# Substitutions in a minibinder against mycothiol acetyltransferase

The target is the N-acetyltransferase domain of mycothiol acetyltransferase from Nocardia farcinica.

Target sequence: ITVRWTQRLDGETADAVRELLAAASAADGVAPVSEQAVLSLGEPGAARHLLAEHDGELAGYANLVPAHGDHPAMAEAAVAPARRGRGIGTALVREALAAGGADARVWAHGDRPAAKAVAARLGLRTARELWQMRRSLA

Starting binder sequence: MKKYAYYVGEKDEDDGKIEPVEEDDPEDPDDYIVVPGYVDADGNAYLEDGEEVEVINKTILFEKPTPASLLRALLRRQ

This is the structural model for those sequences.
């Protein structure tokens, strides 16, 4: 597993990340990163991109928005469904939190058991737990 | 034709109540109504009036256990 940071993605790499995120969304039933993280793939900005490769193929992605103003650094990560169970998520989150500084935080969408396992392995604690809910009106 | 009312809240770690969220959510906040509620031990969510709602997503923010983050957590538990 090799990881590398970049501030800008070329079109091919951005498309590969979009495909990875789409595959994760399809497998999990929930988007693995925020809409802002997806938009940042095609637009220059403050976000940093962490790419994980396994056997020469993109296996994982993390987005890091550095701390700014009163906002701590915020990370989000996804691993390609076919590449899971190999420590890639742990490596991504470890590296993103290290780069984000002492107050860096990471969002985990969907409350997946694998995300909880990564958090436990890295000694992280829950800062917030958000619930989205709906009720049929008809 | 199905229409939905949407709700966003933050679960209180100590008592399991879902508190209103005052700030932007990673999802589209224009489609959501923020109301208090709670979640039971089986993960079923309820509005304050006791009506059960469908949970469609859970998002957890994890942080490192630094002295600053632990102090913030302690102050919230007052």
């Amino acid at each position: 597993i090799t990881v590398r940071w970049t501030q800008r993605l070329d079109g091919e790499t951005a498309d590969a990340v979009r495909e990875l995120l789409a595959a994760a969304s399809a497998a999990d039933g929930v988007a693995p990163v925020s809409e802002q993280a997806v938009l940042s793939l095609g637009e220059p900005g403050a976000a940093r991109h962490l790419l994980a490769e396994h056997d020469g193929e993109l296996a994982g992605y993390a987005n890091l928005v550095p701390a700014h103003g009163d906002h701590p650094a915020m990370a989000e990560a996804a691993v390609a469904p076919a590449r899971r169970g190999r420590g890639i998520g742990t490596a991504l989150v470890r590296e993103a939190l290290a780069a984000g500084g002492a107050d860096a935080r990471v969002w985990a969408h969907g409350d997946r058991p694998a995300a909880k396992a990564v958090a436990a392995r890295l000694g992280l604690r829950t800062a917030r737990e958000l619930w989205q809910m709906r009720r049929s009106l008809a | 034709m199905k229409k939905y009312a949407y709700y966003v809240g933050e679960k209180d770690e100590d008592d399991g109540k879902i508190e209103p969220v005052e700030e932007d959510d990673p999802e589209d906040p224009d489609d959501y109504i923020v109301v208090p509620g709670y979640v039971d031990a089986d993960g079923n969510a309820y509005l304050e009036d006791g009506e059960e709602v469908e949970v469609i997503n859970k998002t957890i923010l994890f942080e490192k256990p630094t002295p600053a983050s632990l102090l913030r957590a302690l102050l919230r538990r007052q």

All structures and binding effects described here are computed predictions, and none has been measured.

Variant 1. With Y6->V, E27->L and K58->H, affinity is estimated to be lower than that of the parent sequence, here the starting binder. H58 keeps the lysine's backbone hydrogen bonds to target G110 and D111 and adds a hydrogen bond to target E129. In the binder's first strand, however, V6 touches target M133 where the tyrosine lay against R134, and binder Y7 loses its hydrogen bond to target R135. That disturbance may outweigh the new bond.

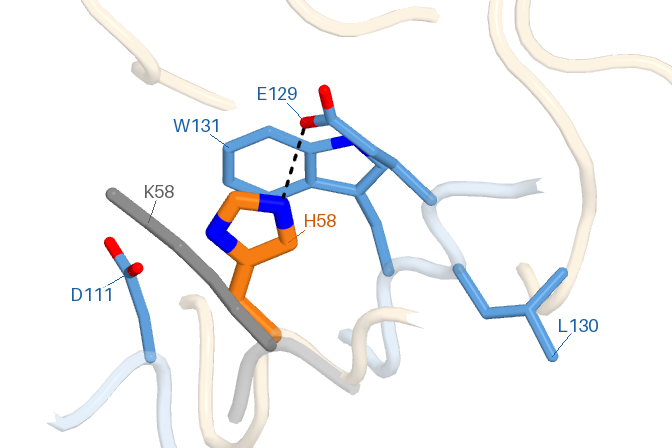
K58->H near target D111, E129 and W131, with the old side chain gray, the new one orange and target residues blue. The close-ups each come from a single predicted structure, whose polar contacts are dashed; only those that persist from model to model count as bonds in the text.

Variant 2. The modeled complex suggests that K3->R, I60->M and F62->W leave binding about where it was. R3 holds target L137 as before, and M60 keeps the isoleucine's contacts while reaching target E129. W62 stays against target A119 and L124, trading A108 for V106, R125 and T126. Positions 60 and 62 seem to accept other sizeable hydrophobic side chains. The parent sequence stays.

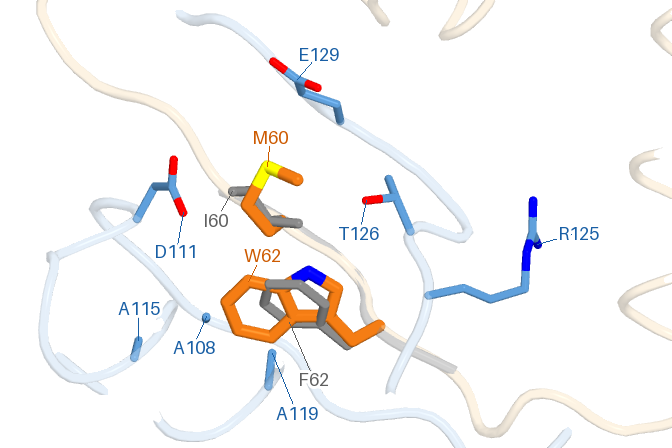
F62->W and I60->M among target A108, D111, A119, T126 and E129.

Variant 3. For D25->T, A45->M and A68->H, the prediction amounts to a neutral change. M45 rests on the same target residues as the alanine, W131 and M133, T25 picks up target L130, and H68 makes no lasting contact. Binder I18 meanwhile leaves target M133, so the added bulk may simply redistribute packing. None of these is kept.

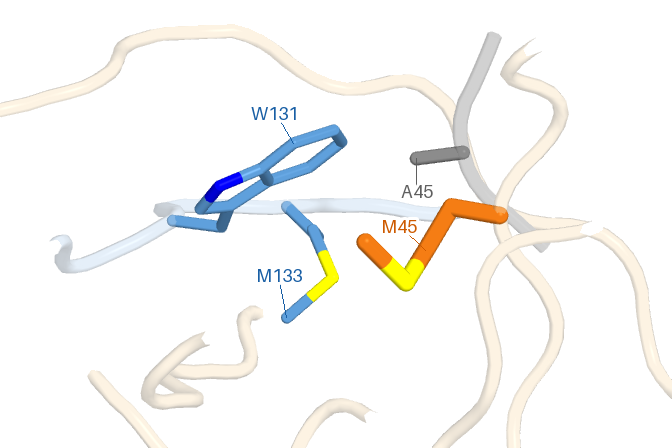
A45->M beside target W131 and M133.

Variant 4. The Y6->E, K11->M, K58->F variant is expected to lose affinity. M11 preserves the lysine's contacts, and E6 gains a hydrogen bond to target Q132 while binder N57 loses one. F58 shifts from target D111 toward R112, giving up the backbone bond to D111. A phenyl ring is plausibly a poor replacement for lysine beside that aspartate, though its effect is not isolated.

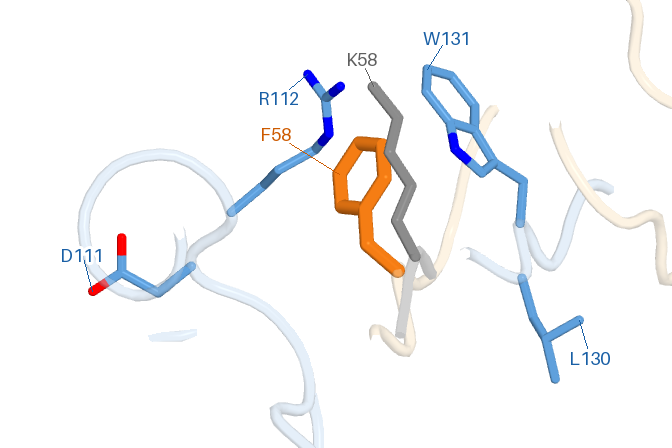
K58->F with target D111, R112 and W131.

Variant 5. The estimated affinity with E54->Q, N57->H and E63->Y is close to that of the parent sequence, which is retained. Q54 replaces a salt bridge to target R134 with a hydrogen bond, and H57 still bonds to target Q132. Y63 gives up salt bridges to target R105 and R125 but lies against both. All three keep their backbone pairing with the target's strands, which may matter more than these charges.

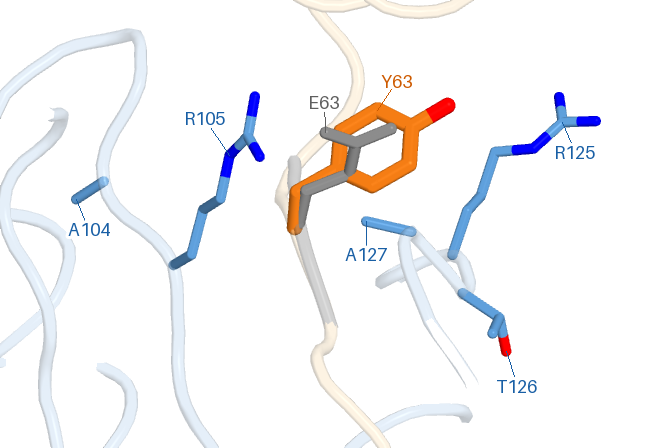
E63->Y near target R105, R125 and A127.

Variant 6. Modeling suggests that L47->W, F62->V and A73->Y loosen binding. W47 gains contact with target R135, and Y73 finds no steady partner. V62 keeps its backbone bond to target V106 but no longer reaches A108 or the helix residue A119. Since tryptophan is tolerated here, lost bulk is a likely cause, although the hydrogen bond from binder Y7 to target R135 also disappears.

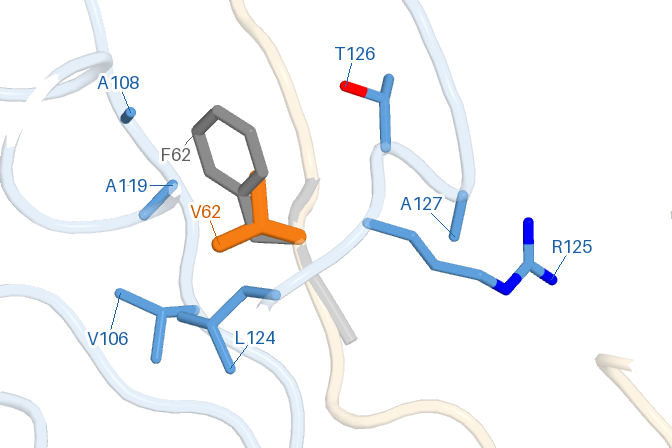
F62->V among target V106, A108, A119 and L124.

Variant 7. The predicted verdict on K3->D, E10->V and E51->D is a large improvement. D3 and D51 keep their predecessors' contacts with target L137 and R135, respectively. V10 still lies against target R128 and L130, while the salt bridge to R128 passes from position 10 to binder D12, and binder V8 gains target L130. Valine favors strand geometry and may steady this stretch, but the contacts alone do not explain so large a gain. This variant becomes the parent sequence.

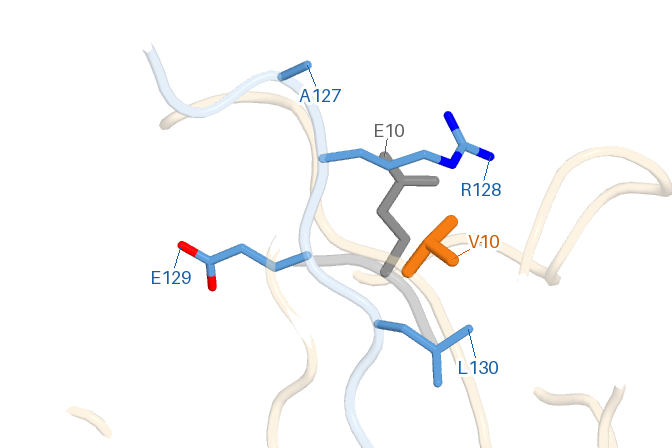
E10->V beside target R128 and L130.

Variant 8. With K11->R, D12->Y and D51->E, affinity is estimated to be higher than that of the new parent sequence. R11 keeps the backbone bond to target E129 and the contact with W131, whose indole ring could suit a flat guanidinium group. Y12 and the restored E51 stay against target R128 and R135, respectively, without the aspartates' salt bridges. Elsewhere, binder K58 gains a salt bridge to target D111, and binder Y32 a hydrogen bond to target Q132. The credit cannot be divided, and all three substitutions are carried forward.

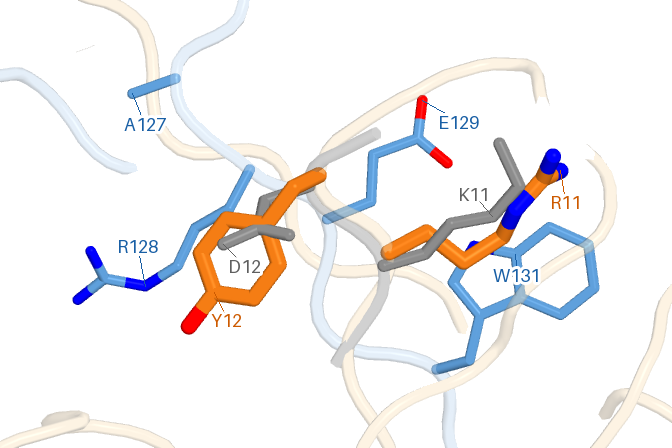
K11->R and D12->Y with target R128, E129 and W131.

Variant 9. In the modeled complex, A5->E, E27->R and E48->A make little difference to binding. E5 adds a salt bridge to target R135. R27 removes a negative charge from near target E76 and meets target W107, while position 48 remains off the interface. These changes look favorable, so the contacts leave the flat result unexplained. The parent sequence is unchanged.

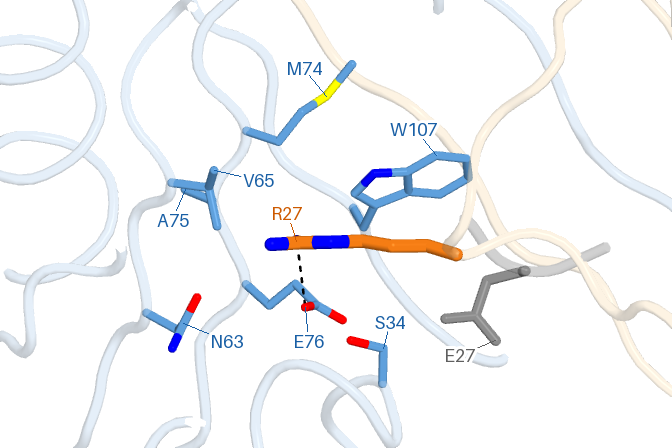
E27->R near target M74, E76 and W107.

Variant 10. The E54->Y, T59->Y, R72->D variant is predicted to lose a great deal of affinity. Y54 forfeits the salt bridge to target R134, as the tolerated glutamine does, but offers no side-chain hydrogen bond in its place. Y59 keeps the threonine's contacts with target W107 and H109 and extends to L130 and Q132, and D72 removes a positive charge near target R105. The contacts hardly account for the drop; one possibility is that a ring fits poorly at position 59.

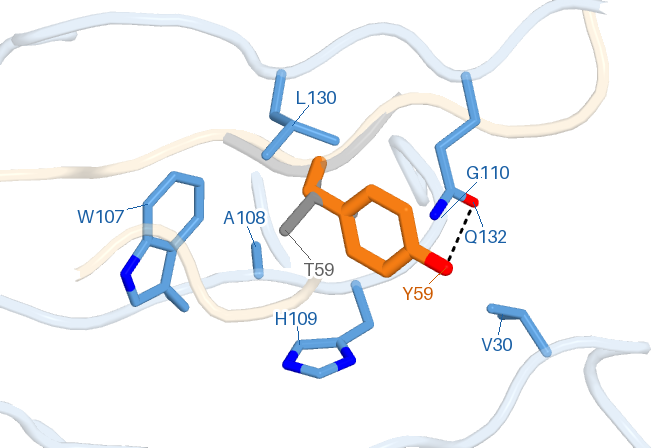
T59->Y among target W107, H109, L130 and Q132.

Variant 11. R11->L, E52->Q and V53->A give an estimated affinity below that of the parent sequence. L11 still touches target W131 but brings no positive charge to the ring or to nearby target E129. A53 only grazes target M133 and R134, which the valine leans on, and Q52 stays peripheral. Either the lost charge or the lost packing could be responsible.

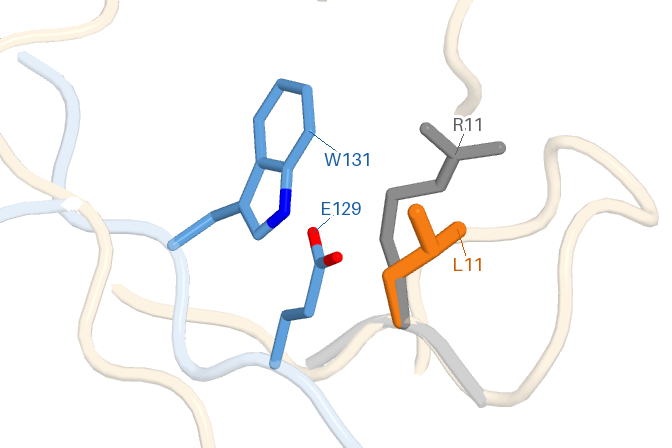
R11->L beside target E129 and W131.

Variant 12. The model suggests that Y7->E, E27->N and A68->R weaken binding sharply. Y7 pairs with the backbone of target M133, covers M133 and R135, and hydrogen-bonds to R135. E7 loses all of this and turns to target Q132, and the backbone bond between binder G9 and target W131 goes too. Neither N27 nor R68 holds the target, so a displaced first strand after loss of the tyrosine is the likeliest explanation.

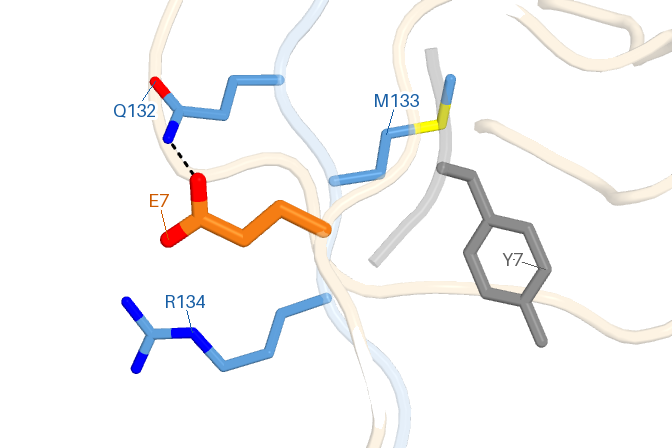
Y7->E near target Q132, M133 and R134, with the old binder superposed on the new pose.

Variant 13. In sum, N57->G, K64->P and P65->I are a predicted setback. G57 keeps the backbone pairing with target Q132 but lacks the side-chain bond and packing that asparagine and histidine both supply. P64 loses the lysine's hydrogen bonds to the backbone of target L97 and G101. New contacts, P64 with target L124 and I65 with target R125, apparently do not compensate.

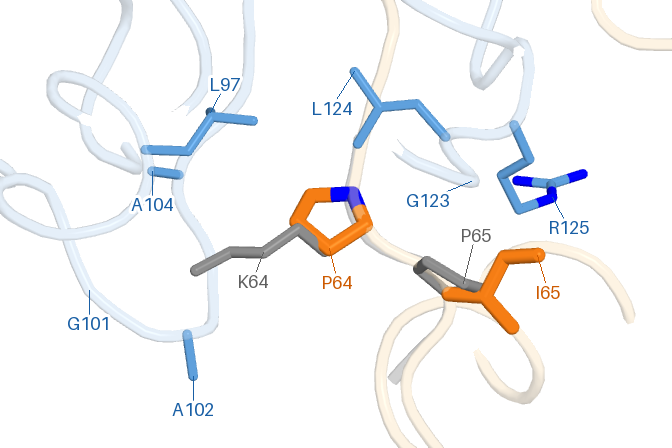
K64->P and P65->I with target L97, G101, L124 and R125.

Variant 14. The R11->A, D25->Q, L70->I variant is expected to give up affinity. A11 retains the backbone bond to target E129 but cannot reach W131. Q25 loses the salt bridge that D25 makes to target R128 in the parent sequence, and position 70 loses only a glancing contact with target R125. The first two changes are both plausible causes.

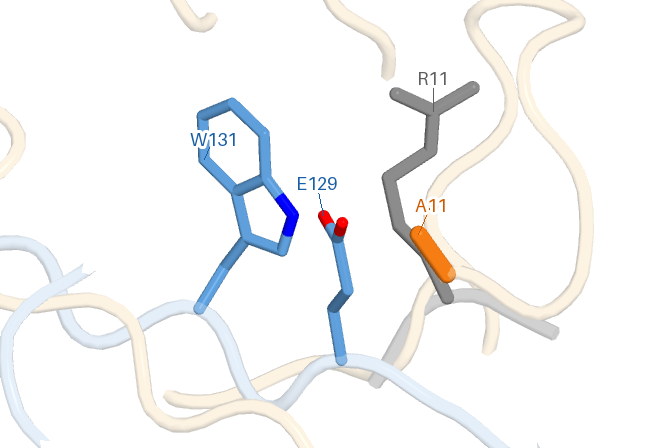
R11->A beside target E129 and W131.

Variant 15. With K58->Q, I60->Q and L70->V, estimated affinity falls far below that of the parent sequence. Q58 keeps its backbone bonds but loses the salt bridge to target D111. Q60 hydrogen-bonds to target D111 and E129 at the expense of the isoleucine's packing against D111 and T126. Such bonds compete with water and may not repay the lost nonpolar contact. V70 has no stable contact with the target.

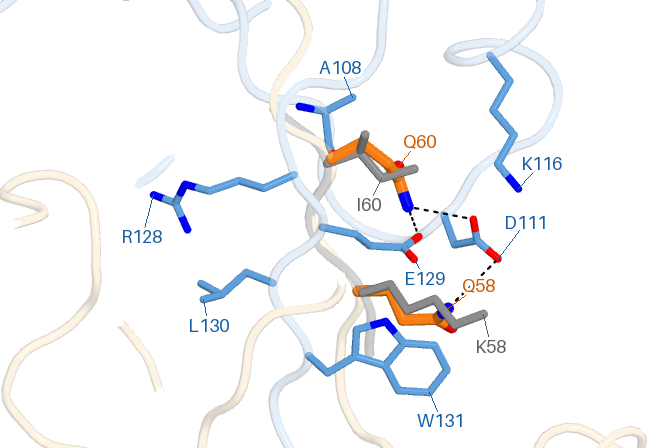
I60->Q and K58->Q near target D111, E129 and W131.

Variant 16. The modeled complex points to much looser binding with G9->F, V55->L and I60->K. F9 and L55 both add contact with target M133, possibly crowding it. K60 forms a salt bridge to target D111, but leaves T126 and puts its charge close to target K116. Taken with the methionine and glutamine variants, this suggests that position 60 prefers a nonpolar side chain despite its acidic neighbors.

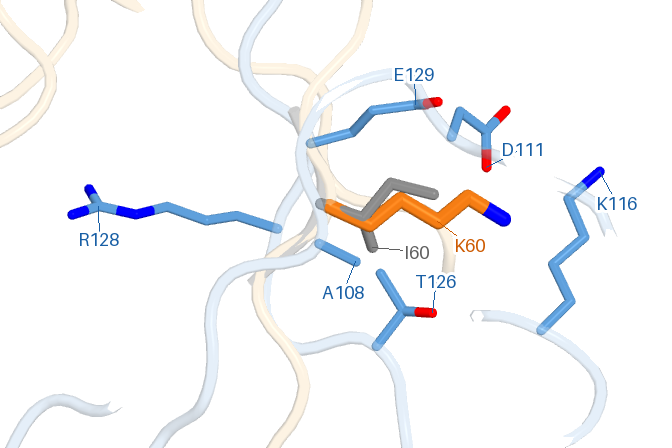
I60->K among target D111, K116, T126 and E129.

Variant 17. For G9->A, V10->Y and Y12->V, the computed result is a large setback. A9 keeps the backbone bond to target W131, and Y10 touches target L130 as well as R128. V12 loses the tyrosine's contact with target R128 and only brushes A127. That loss may contribute, as may a lack of room at position 9, where both replacements accompany large drops, but neither is tested alone.

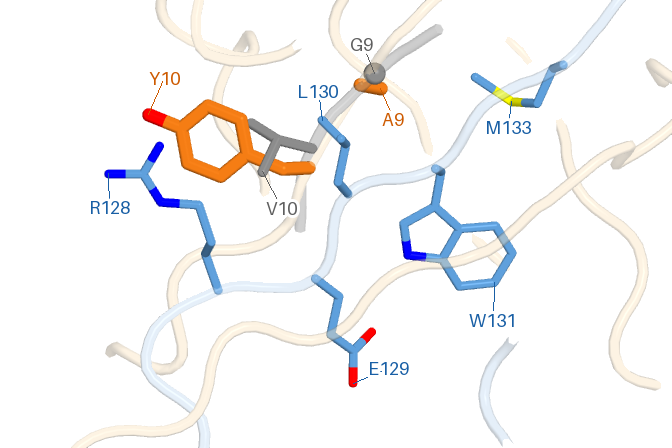
G9->A and V10->Y with target R128, L130, W131 and M133.

The best design is variant 8, which differs from the start by K3->D, E10->V, K11->R and D12->Y and is predicted to bind far better.

Final binder sequence: MKDYAYYVGVRYEDDGKIEPVEEDDPEDPDDYIVVPGYVDADGNAYLEDGEEVEVINKTILFEKPTPASLLRALLRRQ

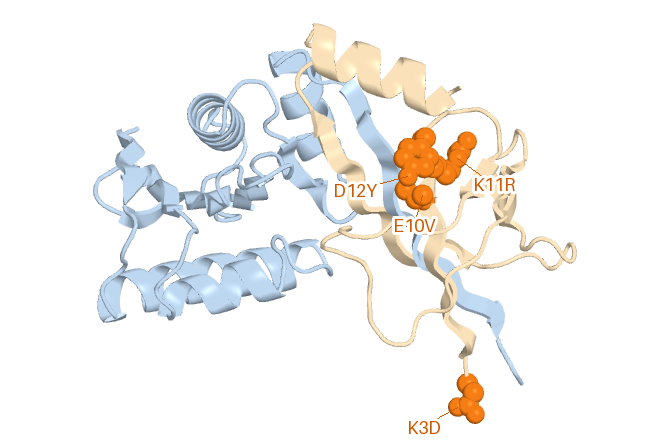
The whole final complex, with the target pale blue, the binder pale orange and side chains that differ from the start as orange spheres.

The predictions favor a binder that flanks the target's last strand with two strands of its own. Binder residues 3 to 11 pair through the backbone with target E129 to L137, and binder residues 54 to 63 pair with target R125 to R134 and also V106 to D111. Because substitutions always come in groups, individual side-chain preferences are inferences.

Along the binder's first strand and the following loop, the models favor tyrosine at 7 against target M133 and R135, glycine at 9, valine at 10, a long cation at 11 against target W131, and tyrosine at 12 against target R128. Along the other, they favor a hydrogen-bonding side chain at 54 for target R134 and another at 57 for target Q132, lysine at 58 for target D111, and a compact threonine at 59. Position 60 does best with isoleucine or methionine, and 62 with an aromatic ring that reaches target A119.

The changes to avoid, on these predictions, are an acid at 7, any side chain at 9, loss of the positive charge at 11 or 58, a polar residue at 60 and a small one at 62. Extra salt bridges or hydrogen bonds do not reliably raise predicted affinity, particularly when they cost strand pairing or nonpolar packing.